The target was the Shiga toxin A subunit.

Target sequence: METTLFNAISRDFKIDTSKILRNKTTIEIIDTTPISKIYAASLAKIDYDSALAQDKSTISESAYFDSYYEKSAHSLTAKYTYINKEMKKDVFIASSLINKEECSVRFNGYITLSREF

Starting minibinder sequence: MTEQERIAEGLIEIVEENPGFQARLNKGANQDLDDVASFLRLLAAKISSEEFAEFMAYAERLLEEELAQ

Predicted starting complex, target first:
């Protein structure tokens, strides 16, 4: 999630990332929420509908659903504070789906709280 | 319901009426309104009043830019 966010803000705001003090970046988790059955089903439908034909004959939509719901995927929302060499701060809130093995499955996006650079 | 939560519900209504403002506010995410509303409710519930005030100032600037174009 952090790497995906870092690349996204650099691209979206044209930030020179070489000036960011990565050892001073802070991350505060503000929410974790298990995904609902409805959301897991919608993701499974997207995966199934976009799958290659050969995969559709062996992997069912319900198998995709189980991969999300049985693996206890969670929406993780965190506040990221980036500090540059001038000690100015940029603050973002970002959300991702993670599984119980803490691997990022999907980046849900971010919003900007404040930007000083 | 806190004052911040009440203000956020008002902002959500404005977002519902203004797709261009929604796009400015929620970058990189699915443009689905439910995702933005979830972010706004979470902000109101979890961040300090000072941070929320800074966010609201930023959000107002984005709205002014969208309406002025």

All structures and binding outcomes were predictions drawn from modelled interfaces, and none was measured.

The first mutant carried p.Phe39Met in helix 3 of the binder, where phenylalanine had rested against target Ser95, Gly109, Tyr110 and Ile111. Modelled in complex with the target, it was seemingly a stronger binder than the starting design, and it became the template, the best design so far and the basis for further substitutions. Met39 contacted target Ile93, Ser95 and Ile111, while binder Asn26 gained a hydrogen bond to the backbone of target Tyr110. A flexible side chain may have fitted these strands better than a rigid ring.

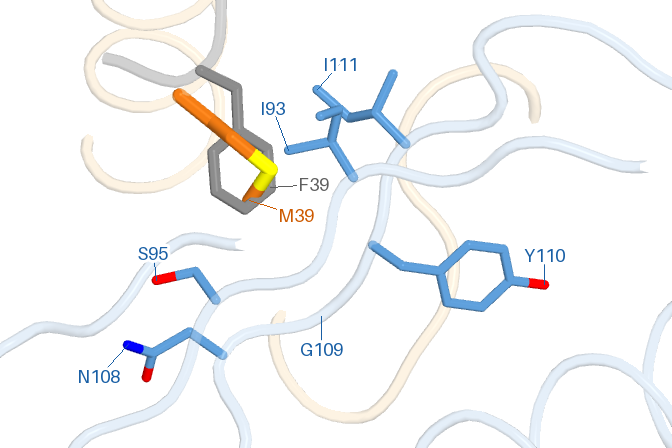
The p.Phe39Met site, with the old side chain in gray, the new one in orange and target residues, including Ile93, Ser95, Tyr110 and Ile111, in blue. Only one of the repeated predictions is pictured each time, with dashes for its possible hydrogen bonds; the discussion ignores those that don't recur across predictions.

The substitution p.Lys27Met altered a binder loop residue that touched target Asp12 and Tyr110 and shared a backbone hydrogen bond with the latter. This change within the binding region had a neutral predicted influence on binding, and the template was kept. Met27 preserved the same contacts, suggesting that the main-chain interaction mattered more than the lysine's charge.

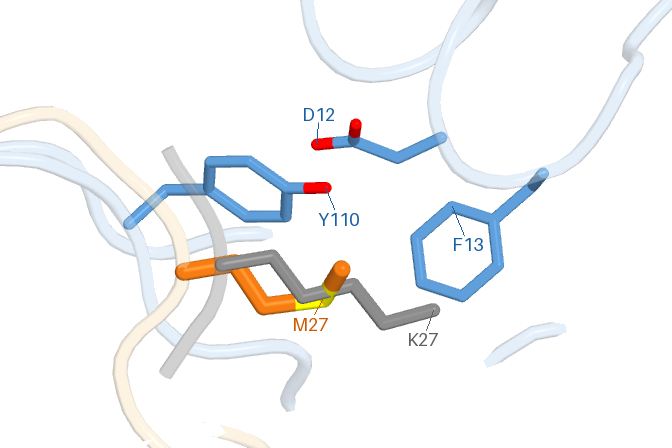
The p.Lys27Met site beside target Asp12, Phe13 and Tyr110.

In helix 3, p.Leu42Gln replaced a leucine lying against target Asp31 and Thr77. Of the template and this mutant, the better predicted binder was the template. Gln42 kept both contacts and formed a hydrogen bond to Thr77, and binder Lys46 gained one to the backbone of target Ile30. These bonds perhaps failed to repay the cost of drawing a polar amide out of water.

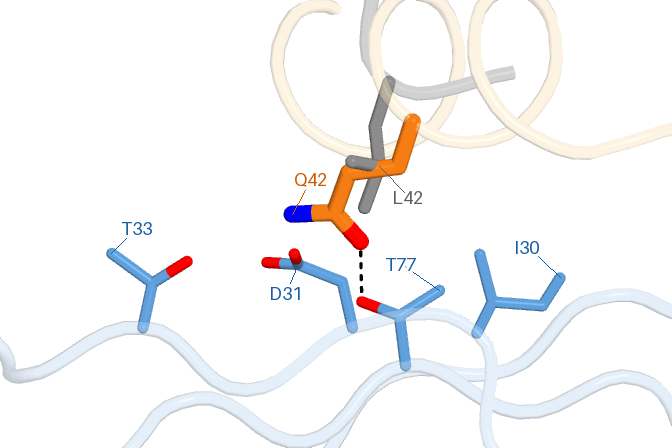
The p.Leu42Gln site with target Ile30, Asp31, Thr33 and Thr77.

Binder Asp35, also in helix 3, only grazed target Tyr39 before the substitution p.Asp35Met. The prediction suggested that this left the binder about as potent as the template, and it was not retained. Met35 reached target Asn108, but a nonpolar contact with this polar residue apparently added little.

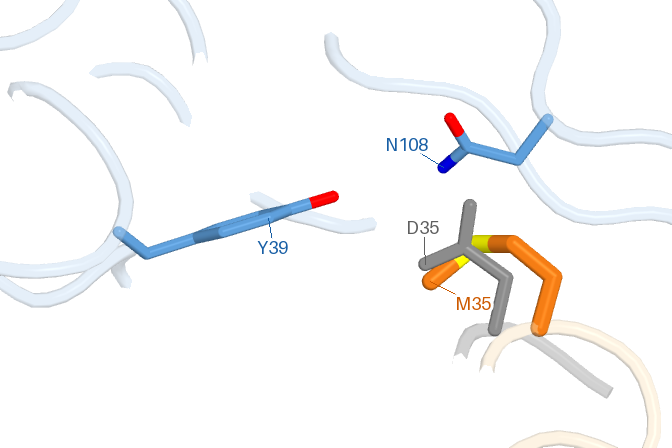
The p.Asp35Met site near target Tyr39 and Asn108.

The mutant p.Leu40Lys placed a charge in helix 3 where leucine had contacted target Ile111. According to the model, it likely diminished binding greatly, and the template stood. The mutant could not be placed reliably on the target, so its contacts were unknown. Burying a charge beside an isoleucine would be costly, and lysine might also have disturbed the binder's own packing, but both explanations remained conjecture.

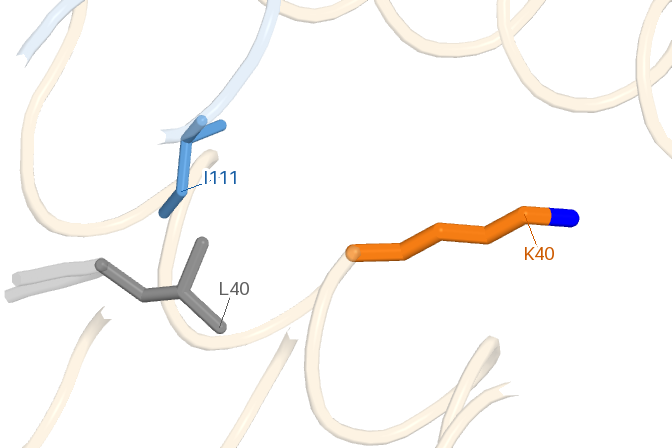
The p.Leu40Lys mutant laid onto the template's pose, beside target Ile111.

The loop substitution p.Asn26Tyr replaced an asparagine that touched target Ile111 and was hydrogen bonded to the backbone of target Tyr110. In the modelled complex, the mutant appeared to bind more strongly, and it became the template, with Met39 retained. Tyr26 formed hydrogen bonds to the target backbone at Asn108 and Gly109 and lay along Gly109, Tyr110 and Ile111. Binder Ala29 gained a backbone hydrogen bond with target Asn108, and Met39 reached target Ala94, although binder Lys27 and Leu40 parted from target Asp12 and Ile111, respectively. Tyrosine probably suited this strand because it could cover the surface while still bonding to the backbone.

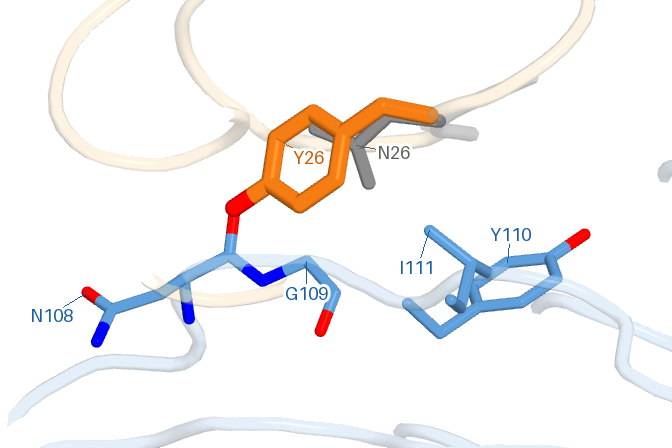
The p.Asn26Tyr site along target Asn108, Gly109, Tyr110 and Ile111.

With p.Lys46Ile, a helix 3 lysine that leaned on target Ile30 gave way to a branched hydrophobic residue. This change at the interface was predicted to disfavor binding and was dropped. Ile46 still touched Ile30, so the contacts did not explain the loss.

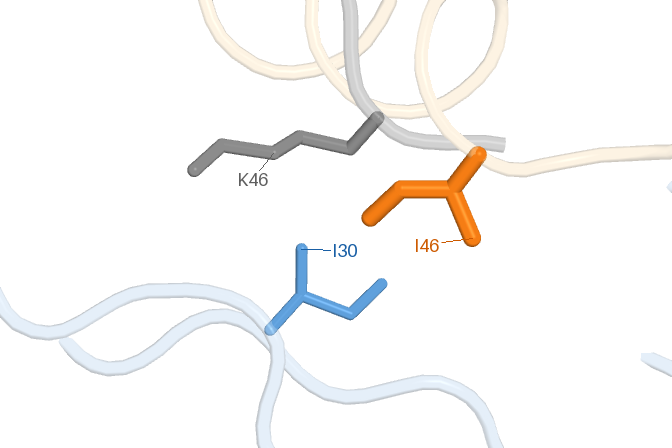
The p.Lys46Ile site against target Ile30.

The substitution p.Leu42Lys again changed the helix 3 leucine that contacted target Asp31 and Thr77. Between template and mutant, neither was predicted to be the better binder, and leucine stayed. Lys42 held both contacts and added a salt bridge to Asp31. Binder Met39 gained contact with target Tyr110, whereas binder Leu43 lost target Ile93 and Ile111. Lysine's long aliphatic stem may have stood in for leucine better than glutamine had, with the charge pair offset by the lost packing nearby.

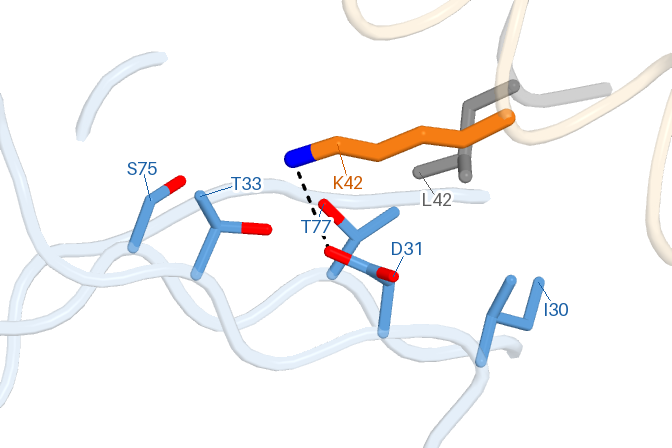
The p.Leu42Lys site among target Ile30, Asp31, Thr33, Ser75 and Thr77.

In p.Met39Trp, a large aromatic group replaced the helix 3 methionine, which then sat against target Ile93, Ala94 and Ile111. The model suggested that this rendered the binder less potent than the template, which was kept. Trp39 retained those neighbors and added target Ser95, Gly109 and Tyr110. Binder Glu51 gained packing against target Lys79, but Tyr26 lost its packing against target Gly109. Since methionine had also outperformed phenylalanine, bulky rings may have fitted this site poorly despite their wider reach.

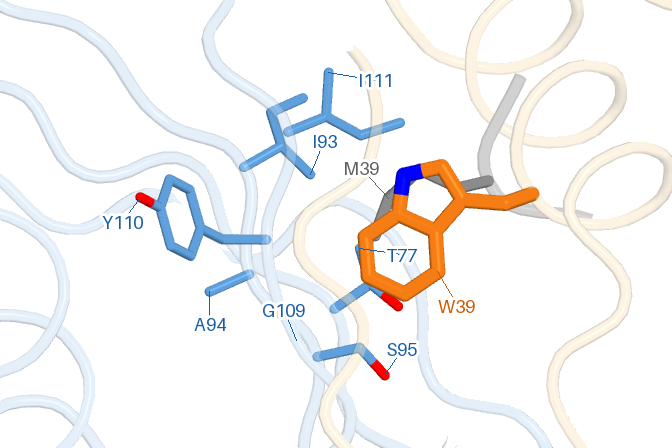
The p.Met39Trp site with target Ile93, Ala94, Ser95, Gly109, Tyr110 and Ile111.

The mutant p.Leu42Val shortened the helix 3 side chain adjoining target Asp31 and Thr77. Judging from the model, it likely had no appreciable effect on binding, and it was not carried forward. Val42 touched both residues as well as target Ile30. Taken with the lysine and glutamine mutants, this suggested that aliphatic contact mattered more here than exact size.

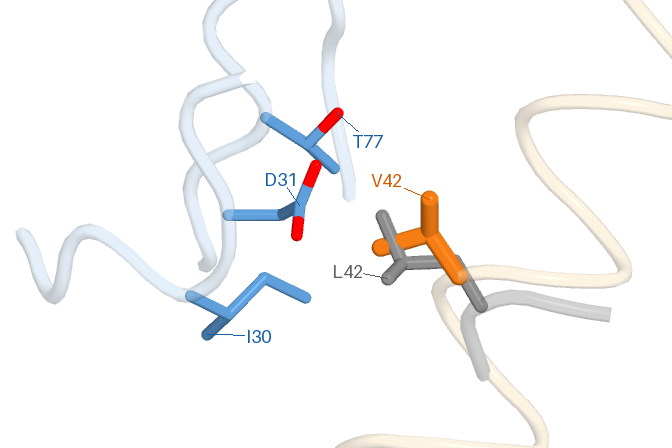
The p.Leu42Val site beside target Ile30, Asp31 and Thr77.

In helix 4, p.Glu54Ala removed a glutamate that only skimmed target Leu113 and Ser114. Modelled with the target, the mutant seemed no different as a binder, and the template was unchanged. Ala54 remained in marginal contact with Leu113, so the carboxylate had probably contributed little.

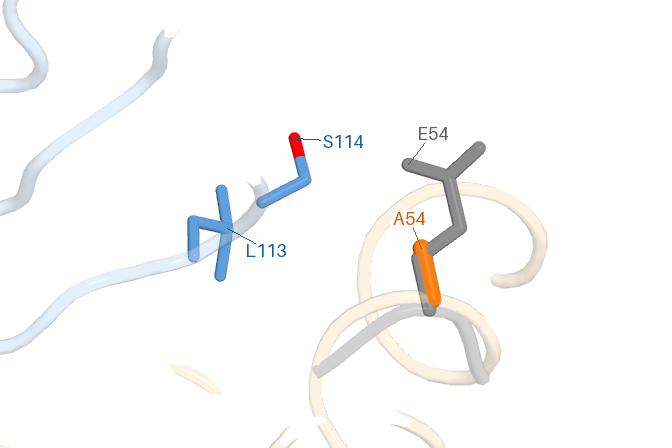
The p.Glu54Ala site near target Leu113 and Ser114.

The same glutamate, on the fringe of target Leu113 and Ser114, was exchanged in p.Glu54Val. This substitution at the edge of the binding region was predicted to have a neutral influence, and glutamate was kept. Val54 only brushed the same residues. The position apparently lay too far out for a small nonpolar side chain to pack usefully.

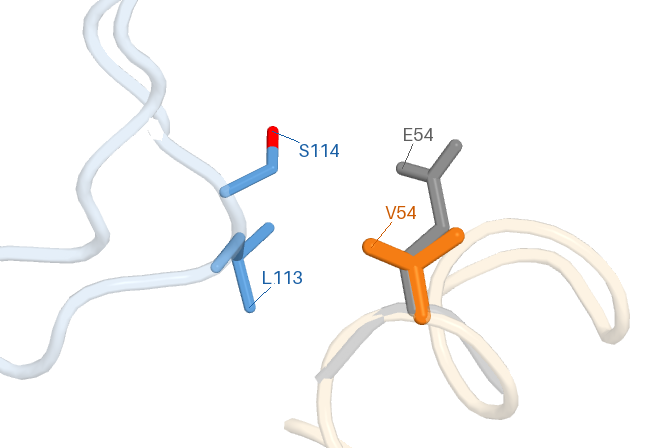
The p.Glu54Val site with target Leu113 and Ser114.

The substitution p.Leu43Ile moved the branch point of a helix 3 side chain nestled among target Ile93, Ile111 and Leu113. Of the two designs, the mutant was the better predicted binder, and it became the template, keeping Tyr26 and Met39. Ile43 had the same partners. Binder Met39 gained contact with target Tyr110 and Leu40 regained target Ile111, while Ala29 lost its backbone hydrogen bond with target Asn108. Because the two residues are isomers, the benefit plausibly came from shape, which may have let the helix settle more snugly.

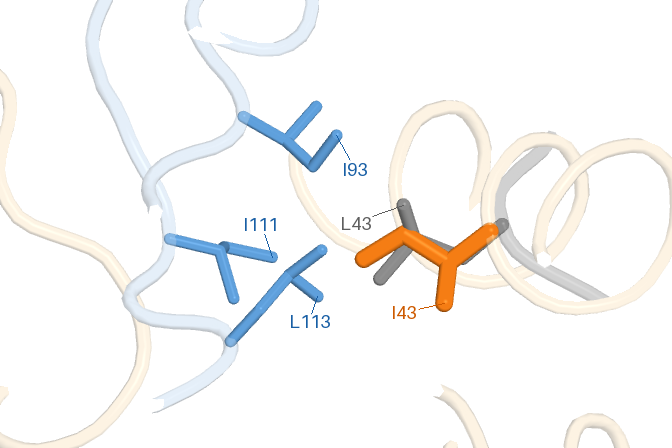
The p.Leu43Ile site among target Ile93, Ile111 and Leu113.

The mutant p.Asp35Tyr changed a helix 3 aspartate that had no consistent target contact in this template. It was predicted to leave the binder about equally potent and was not adopted. Tyr35 formed hydrogen bonds to target Ser95 and Asn108 and rested against the latter. Binder Tyr26 gained contact with target Tyr110, while Met39 exchanged that residue for target Ser95. As with methionine at position 35, the added contacts may have been too exposed to contribute much.

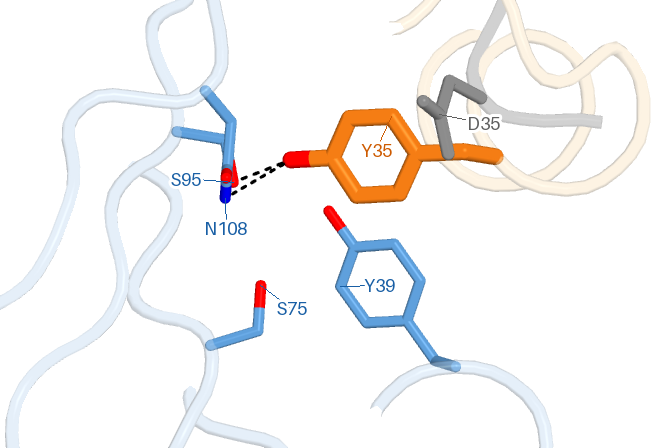
The p.Asp35Tyr site with target Tyr39, Ser75, Ser95 and Asn108.

In the binder loop, p.Ala29Pro replaced an alanine in only glancing contact with target Asn108. From what the model indicated, it likely made no difference to binding, and alanine remained. Pro29 lay against target Phe107, and binder Met39 gained contact with target Ser95. The loop seemed to accommodate proline's constrained backbone without profiting from it.

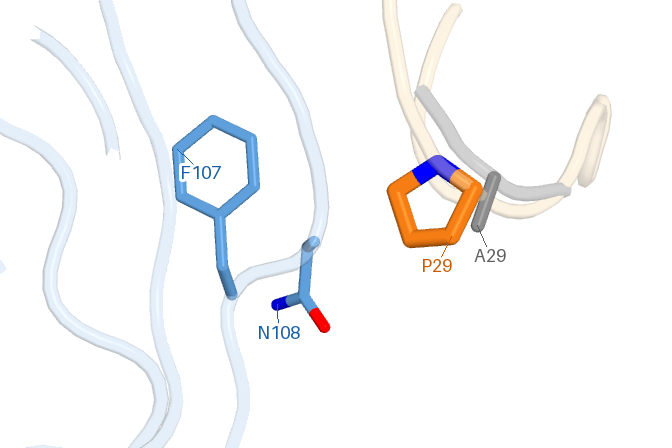
The p.Ala29Pro site beside target Phe107 and Asn108.

The substitution p.Ile43Phe enlarged the helix 3 residue that met target Ile93, Ile111 and Leu113. Modelled in the complex, this mutant was seemingly a far weaker binder, and the template was retained. Phe43 touched Ile93 and Leu113 but not Ile111, and binder Ile47 lost target Leu113. Binder Ala29 recovered its backbone hydrogen bond with target Asn108 and Met39 reached target Ser95, but these gains did not compensate. The ring was probably too large for a site that accepted leucine and preferred isoleucine.

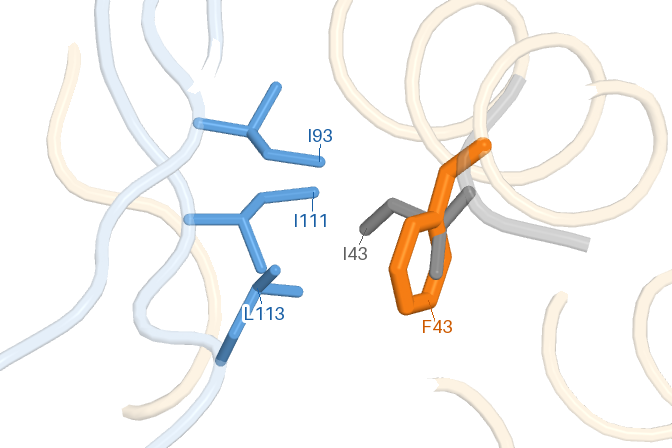
The p.Ile43Phe site against target Ile93, Ile111 and Leu113.

The best design of the series combined p.Asn26Tyr, p.Phe39Met and p.Leu43Ile. It was predicted to bind far better than the starting design, and its interface was modelled with confidence.

Final sequence: MTEQERIAEGLIEIVEENPGFQARLYKGANQDLDDVASMLRLIAAKISSEEFAEFMAYAERLLEEELAQ

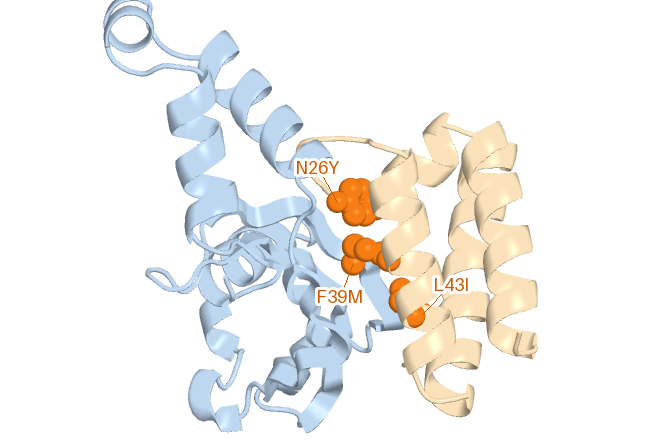
The whole final complex, with the target in pale blue, the binder in pale orange and the side chains that differ from the start as orange spheres.

Overall, the predictions favored a binder that covered the hydrophobic strand surface of target Ile93, Ile111 and Leu113 with closely fitting nonpolar side chains. In helix 3, this meant flexible methionine at position 39, leucine at 40 and isoleucine at 43. In the loop, they favored tyrosine at 26, lying along the target strand and bonding to its backbone, while position 27 kept its backbone hydrogen bond to target Tyr110 with either side chain tried. Binder Ile47 and Phe55 extended the hydrophobic cover, Tyr58 met target Thr112 and Glu51 formed a salt bridge with target Lys79, although none of these positions was varied.

Binder position 42 tolerated leucine, valine or lysine, and the substitutions tried at 29, 35 and 54 made little predicted difference. The predictions weighed most heavily against lysine at 40 and phenylalanine at 43, and also against aromatic rings at 39, glutamine at 42 and isoleucine at 46. They appeared to favor side chains of suitable shape at the center of the interface over added bulk or extra contacts alone.